Target, a bacterial DUF2442 domain-containing protein: MIEVTAVKPRSEYRLLVTFSNGEDKHFDMRPYLHYPVFQKLENPGFFALASVDYGTVTWPGDIDIAPETLFIKGTPA

Starting binder, an antibody Fv: VH: QVQLQQPGAELVKPGASVRLSCKASGYTFTNFWMYWVRQRPGQGLQSIGGIDPLSGETNFNERFKTKATLTVDKSSSIAYLQLNSLTSEDSAVYYCTRPGGHYIRRAFKYWGQGTLVTVSA VL: DIQMTQTTSSLSASLGDRVTISCRASQDIYKYLNWYQQKPDGTVKLLIYYASKLHSGVSSRFSGSGSGTDYSLTIKNLEQEDIATYFCQQGLSEPATFGGGTKLEIK

Computed backbone of the complex, before any changes:
Amino acid sequence: MIEVTAVKPRSEYRLLVTFSNGEDKHFDMRPYLHYPVFQKLENPGFFALASVDYGTVTWPGDIDIAPETLFIKGTPA
Amino acid sequence: QVQLQQPGAELVKPGASVRLSCKASGYTFTNFWMYWVRQRPGQGLQSIGGIDPLSGETNFNERFKTKATLTVDKSSSIAYLQLNSLTSEDSAVYYCTRPGGHYIRRAFKYWGQGTLVTVSA
Amino acid sequence: DIQMTQTTSSLSASLGDRVTISCRASQDIYKYLNWYQQKPDGTVKLLIYYASKLHSGVSSRFSGSGSGTDYSLTIKNLEQEDIATYFCQQGLSEPATFGGGTKLEIK
Repeated sequence: MIEVTAVKPRSEYRLLVTFSNGEDKHFDMRPYLHYPVFQKLENPGFFALASVDYGTVTWPGDIDIAPETLFIKGTPA
Repeated sequence: QVQLQQPGAELVKPGASVRLSCKASGYTFTNFWMYWVRQRPGQGLQSIGGIDPLSGETNFNERFKTKATLTVDKSSSIAYLQLNSLTSEDSAVYYCTRPGGHYIRRAFKYWGQGTLVTVSA
Repeated sequence: DIQMTQTTSSLSASLGDRVTISCRASQDIYKYLNWYQQKPDGTVKLLIYYASKLHSGVSSRFSGSGSGTDYSLTIKNLEQEDIATYFCQQGLSEPATFGGGTKLEIK
């Protein structure tokens, strides 16, 4: 079971994500911002509130994304 | 402030159907699944199933596939549970509940107060 | 379906006590284990999610632990308001399934 252990929000809707296996990946959130659940993330100040909870990346308002998506679609840092 | 409002009680006759409502407020209704949970008198909690209000996709506990129908009214932010062919075994409290996220959709963060359904002749 | 078992159906304790409620899953649920409190009036609240994470607004007297198939809820410094039934629930797969509940009474 792969889990997120750390996240650092970056400019241009990118995340630096650290996983439980020790890997770091860059993840581009821009392809996902058109989905209604992620609409608030278009605000850069809100995007920057990314944090880790229950083994994945979350934002205020119960916004989350699957750690598998972050891992599979992320690129090695 | 997230709220799930349910009517307190429904009295129905055997063989009839009933449609239970759950009015959601304080959040974007289509962003989260809605789940339904049954509790018979003196018993534990049993998941009936859930619905994604955005797509209409459902997931049922197999025990309820023919008993229950889940629908939504997106414009009114209301989820519905319809129970068919009622018997006394359907007498229970029925809760609607919303998860704490899209990914963690089976961690039920917000609960309605429940509707007591009484099936009697 | 993943079966959830709470072998203790009722439990009696004194004010100020520490109690532990156990829950077992029929297979590994990878910490996707949640705890709920149901008050006598029927009100249900999430206490703990992801095995050990305290839900917002819940007293730090509650804690959760466990992994794999074995999980527990601990309540310390029992208070009158803790009179309730406590349910575990797995969130790993559909359908979500609950333990049978543990009714806590204060003597």

The site is rich in acidic residues: Glu3, Asp53, Asp62, Asp64 and Glu68. Among them lie Tyr54 in a loop and Thr56 and Thr58 in a strand, while Met1, Val37, Ala66 and Pro67 offer nonpolar surface. Binder residues are labelled VH or VL and numbered sequentially along each chain; unlabelled residues belong to the target. All structures and outcomes here are computed predictions, plausible but untested by experiment. Each variant is compared with its parent, the best design up to that point.

The first variant combines VL Y49I and VL Y50W. In the parent, VL Tyr49 hydrogen-bonds to Asp53 and VL Tyr50 to Glu3, and both lie against Tyr54. Following these changes, the complex is predicted to be far less stable. VL Trp50 keeps the bond to Glu3, but VL Ile49 touches only Tyr54, and Asp53 pairs with VL Lys53 instead. Losing the hydroxyl at VL position 49 is a plausible cause, though the changes are not separated here.

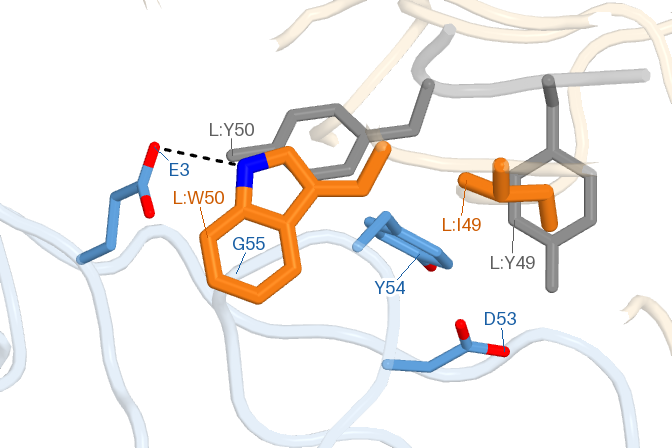
VL Y49I and VL Y50W near Glu3, Asp53 and Tyr54, with old side chains in gray, new ones in orange and target residues in blue. Each close-up shows one of several predicted models, with close polar atoms joined by dashes; the text counts only contacts that most of the models share.

VH R98L with VL Y49Q replaces the arginine that forms a salt bridge with Asp62 and the tyrosine that meets Asp53 and Tyr54. This variant is expected to bind the target far worse. The model finds no reliable placement for it, so new contacts cannot be assigned. Removing partners of both aspartates may leave the binder poorly anchored.

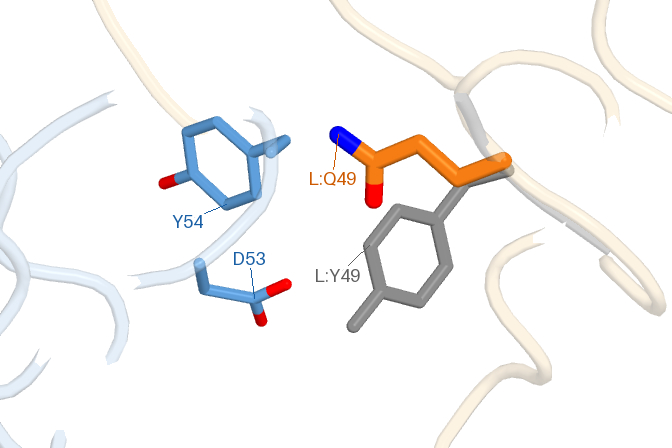
VL Y49Q beside Asp53 and Tyr54, with the variant laid onto the parent's pose.

VH R98M alters only the arginine paired with Asp62. What happens to predicted binding is that it drops steeply. Again no dependable bound arrangement emerges. Methionine is long and flexible but uncharged, which suggests that the positive charge is what matters here.

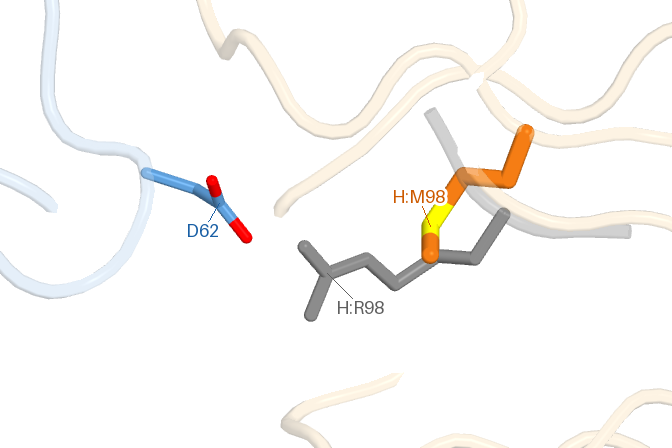
VH R98M beside Asp62.

VH R106K and VH A107P change adjacent CDR-H3 residues, neither in steady contact with the target. For binding, the pair is predicted to be beneficial, and this variant becomes the parent. VH Lys106 forms a salt bridge with Asp64, hydrogen-bonds to Thr58 and lies along Tyr54 and Thr56. VH Pro107 rests against Tyr54, which VH Ile104 no longer touches. VH Arg105 also gains a salt bridge with Glu68, and VL Asn34 a hydrogen bond to Tyr54. Lysine may fit this polar patch better while proline restrains the loop, but neither change can be credited alone.

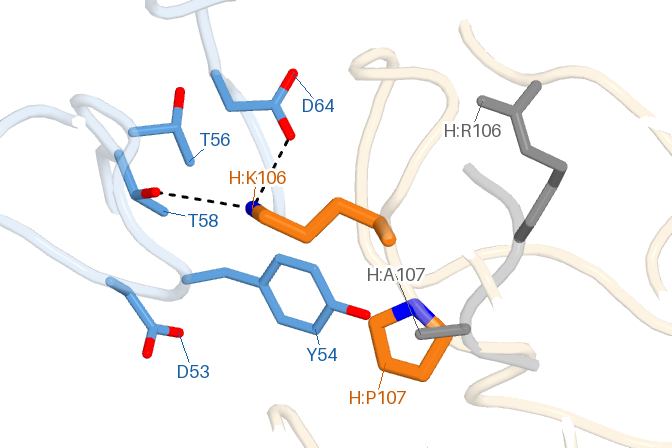
VH R106K and VH A107P near Tyr54, Thr56, Thr58 and Asp64, with the earlier binder laid onto the new pose.

VL Y49I, now made by itself, removes the framework tyrosine that bonds to Asp53 and touches Tyr54. Our calculations indicate that it strongly disfavors complex formation. The binder's position on the target becomes uncertain. Isoleucine lacks both the reach and the hydroxyl of tyrosine, so it probably cannot serve Asp53.

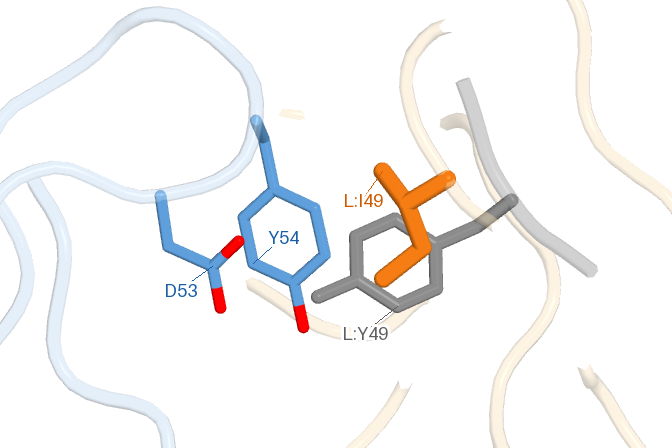
VL Y49I beside Asp53 and Tyr54.

VL Y30F takes the hydroxyl from a CDR-L1 ring that rests on Met1. Following this change, the modelled complex is about equally stable, and the parent is kept. VL Phe30 also rests on Met1, so the ring appears sufficient for this nonpolar contact.

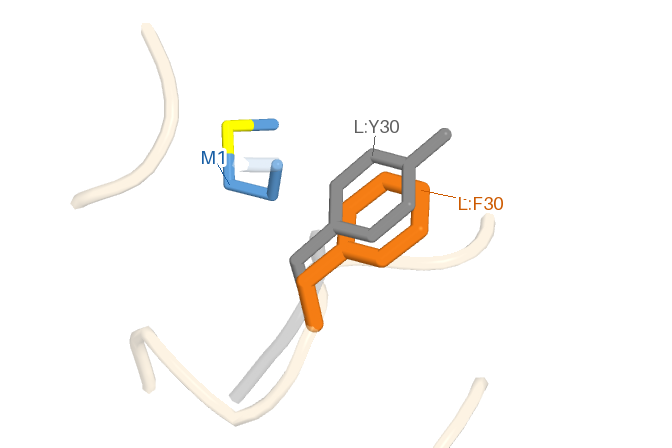
VL Y30F beside Met1.

VH Y103N replaces a tyrosine that covers Thr56, Ala66 and Pro67, hydrogen-bonds to Glu68 and makes a backbone hydrogen bond with Asp64. The variant is predicted to bind far worse. VH Asn103 only grazes Asp64, Ala66 and Pro67. VH Lys106 gains close contact with Asp64 but loses its bond to Thr58, and VL Asn34 loses its bond to Tyr54. Asparagine is probably too small and polar to cover this surface and support the neighboring contacts.

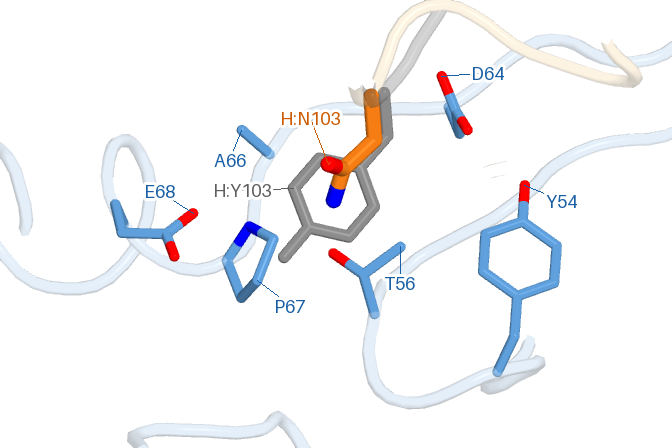
VH Y103N among Thr56, Asp64, Ala66, Pro67 and Glu68.

VH H102R changes a residue whose contact is a backbone hydrogen bond with Asp64. With this change, computed binding goes up, and the variant becomes the parent. VH Arg102 keeps the backbone bond and also reaches Val37. That contact may help, as may extra positive charge near an acidic surface, although no new salt bridge appears.

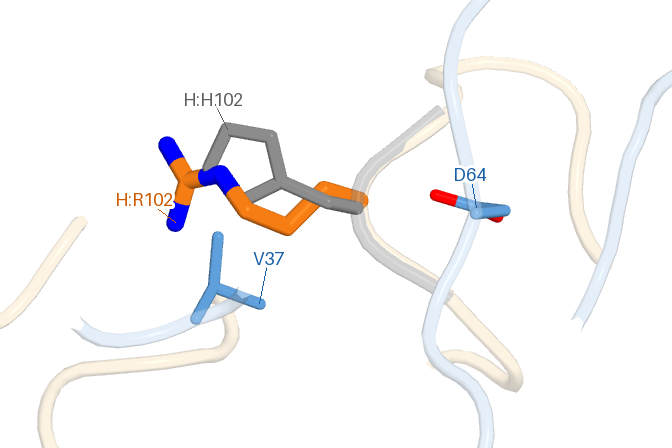
VH H102R near Val37 and Asp64.

VH R105F replaces an arginine that pairs with Glu68, touches Met1 and Tyr54, and makes a backbone hydrogen bond with Tyr54. For predicted binding, the change is highly detrimental. VH Phe105 retains only a nonpolar contact with Tyr54. VH Tyr103 trades Thr56 and Pro67 for Val37, Phe38 and closer contact with Asp64, and VH Lys106 leaves Tyr54. The arginine's polar links probably help hold the whole loop in position.

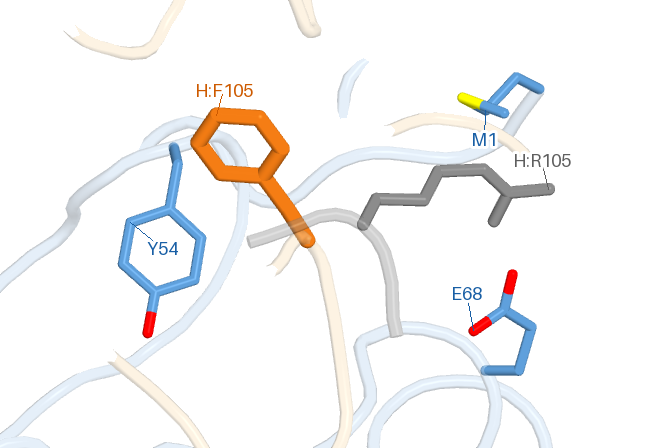
VH R105F near Met1, Tyr54 and Glu68.

VH Y103N with VH R105S exchanges both the ring over Thr56, Ala66 and Pro67 and the arginine facing Glu68 for small polar residues. The calculations indicate that the pair strongly disfavors complex formation. VH Asn103 makes only glancing contacts, VH Ser105 keeps just the backbone bond with Tyr54, and VL Asn34 loses its bond to Tyr54. As with the earlier changes at these positions, the loss of the ring and the charge is the likely cost.

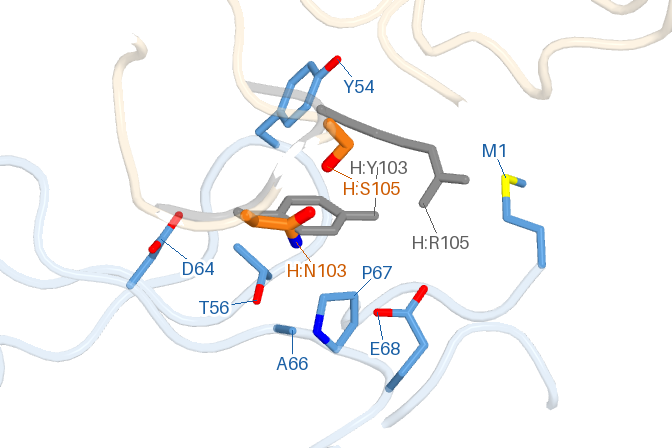
VH Y103N and VH R105S near Tyr54, Thr56, Asp64, Pro67 and Glu68.

VH F32L and VH K106F alter the ring against Asp62 and the lysine that engages Tyr54, Thr58 and Asp64. Following these changes, the complex is predicted to be less stable. VH Leu32 scarcely reaches Asp62. VH Phe106 spreads over Tyr54, Thr56, Thr58 and Asp64 without polar bonds, and VL Lys53 gains a salt bridge with Asp53. Bulk seems a poor substitute for charge beside Asp64, though either change could be responsible.

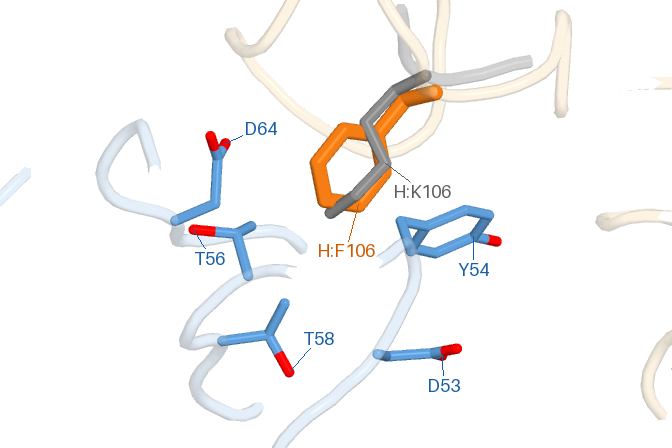
VH K106F near Tyr54, Thr56, Thr58 and Asp64.

VH R98G with VL Y49R removes the side chain paired with Asp62 and puts arginine in place of the tyrosine on Asp53 and Tyr54. This variant is expected to bind far worse. It has no trustworthy modelled pose. Arginine could in principle pair with Asp53, but any such benefit appears too small to offset what is removed.

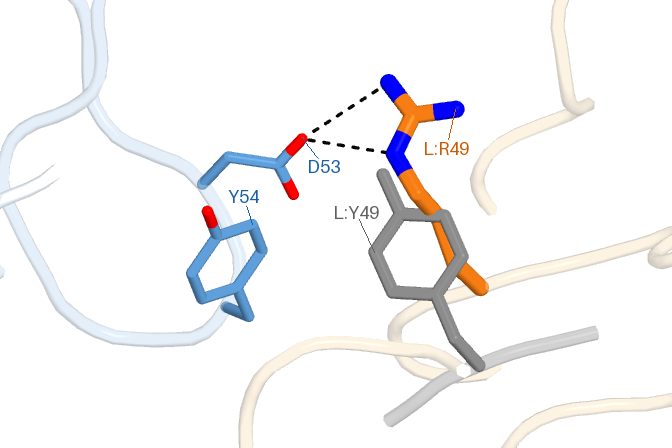
VL Y49R beside Asp53 and Tyr54.

VH N31Y and VH K109F replace an asparagine that touches Val37 and bonds to its backbone, and a lysine that forms a salt bridge with Asp62. For binding, the combination is computed to be very detrimental. VH Tyr31 lies against Pro36 and Val37 and bonds to the Pro36 backbone, while VH Phe109 hardly meets Asp62. VH Tyr110 gains a hydrogen bond to Asp62 and VL Tyr50 closer contact with Glu3, but VL Asn34 loses its bond to Tyr54. The missing salt bridge is a likely cause, although it is not tested alone.

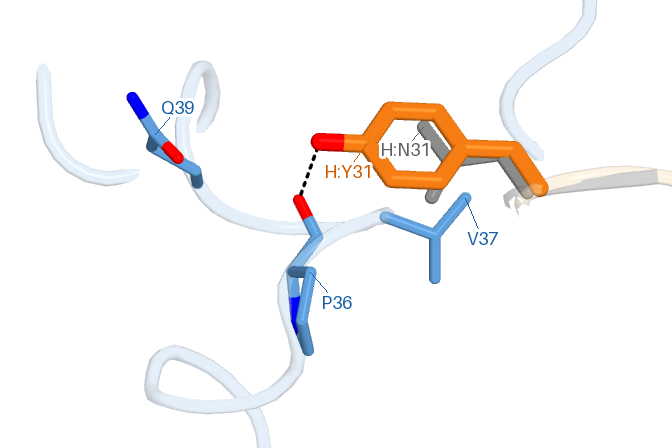
VH N31Y near Pro36, Val37 and Gln39.

VL Y32K changes a CDR-L1 tyrosine that touches Met1 and Tyr54 and hydrogen-bonds to Glu3. Our calculations indicate that it favors complex formation, and the variant becomes the parent. VL Lys32 forms a salt bridge with Glu3 and still lies against Tyr54. Tyr54 gains a backbone hydrogen bond with VL Gly91 while losing contacts with VL Asn34 and VL Tyr49, and VH Lys106 settles against Asp64. Giving Glu3 a charged partner probably outweighs the lost contacts.

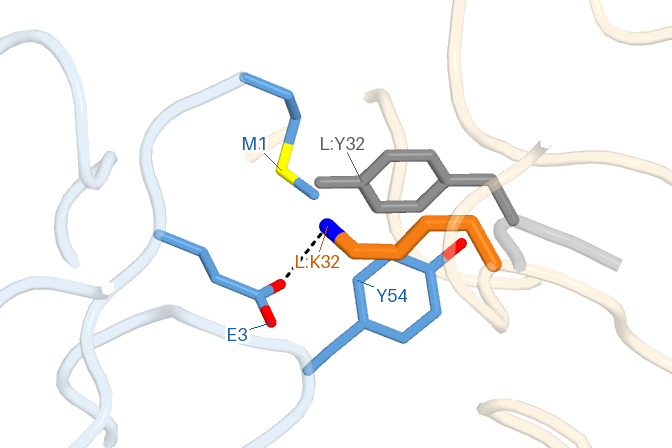
VL Y32K near Met1, Glu3 and Tyr54.

VH R98Y puts tyrosine in place of the arginine paired with Asp62. Here the calculations show complex formation to be strongly disfavored. VH Tyr98 does hydrogen-bond to Asp62, and nonpolar contacts appear elsewhere with Met1, Val37 and Tyr54. However, the bonds from VH Lys106 to Thr58 and from VL Gly91 to Tyr54 are lost, and VH Lys109 sits less closely on Asp62. A neutral hydrogen bond apparently cannot replace the salt bridge, consistent with every other uncharged residue tried here.

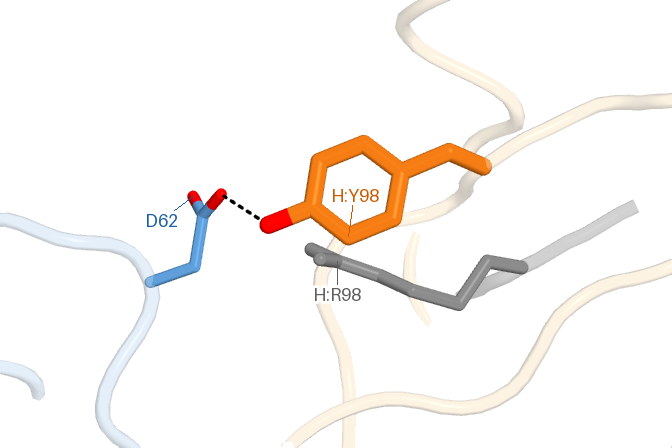
VH R98Y beside Asp62.

VH G100K adds a side chain to a glycine that only brushes Asp62 and Asp64. Following this change, the modelled complex is less stable, and the parent is kept. VH Lys100 forms a salt bridge with Asp53, but VH Arg105 loses its own with Glu68. VH Tyr103 shifts from Pro67 toward Val37, Phe38 and Asp64, and VL Gly91 loses its bond with Tyr54. The added side chain probably reshapes the loop at a cost greater than the gain.

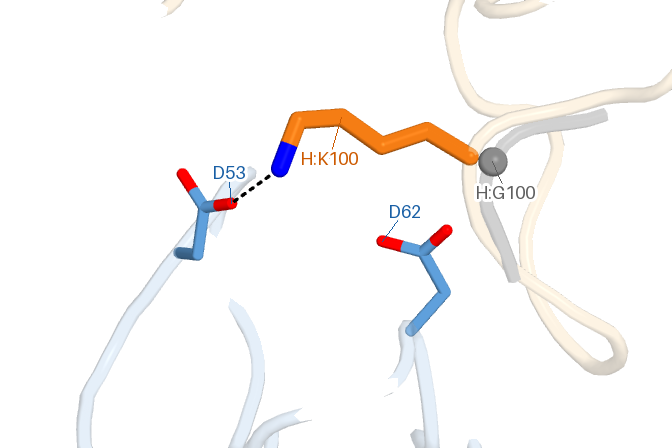
VH G100K near Asp53 and Asp62.

The best design overall carries VH H102R, VH R106K, VH A107P and VL Y32K. It is predicted to bind far better than the starting design, with a confidently modelled interface.

Final binder: VH: QVQLQQPGAELVKPGASVRLSCKASGYTFTNFWMYWVRQRPGQGLQSIGGIDPLSGETNFNERFKTKATLTVDKSSSIAYLQLNSLTSEDSAVYYCTRPGGRYIRKPFKYWGQGTLVTVSA VL: DIQMTQTTSSLSASLGDRVTISCRASQDIYKKLNWYQQKPDGTVKLLIYYASKLHSGVSSRFSGSGSGTDYSLTIKNLEQEDIATYFCQQGLSEPATFGGGTKLEIK

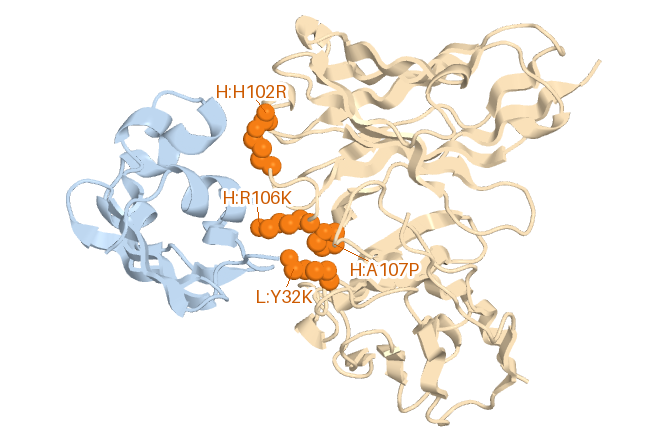
The whole final complex, with the target in pale blue, the binder in pale orange and the side chains that differ from the start as orange spheres.

The predictions favor a binder that meets this acidic site with well-placed positive charges: VH Arg98 and VH Lys109 at Asp62, VH Lys106 at Asp64, VH Arg105 at Glu68 and VL Lys32 at Glu3. Arginine is also favored at VH position 102, though its Val37 contact does not persist in the final model and its benefit is not fully explained. Tyrosine is preferred at VH position 103, covering Thr56, Ala66 and Pro67, and at VL position 49, bonding to Asp53. VH Pro107, tested only together with VH Lys106, lies against Tyr54, and VL position 30 accepts either tyrosine or phenylalanine against Met1. The predictions argue against exchanging the salt-bridging residues for neutral ones, even when these touch more surface, and against replacing VH Tyr103 or VL Tyr49 with smaller side chains. They also disfavor adding charge where it displaces existing contacts, as at VH Gly100.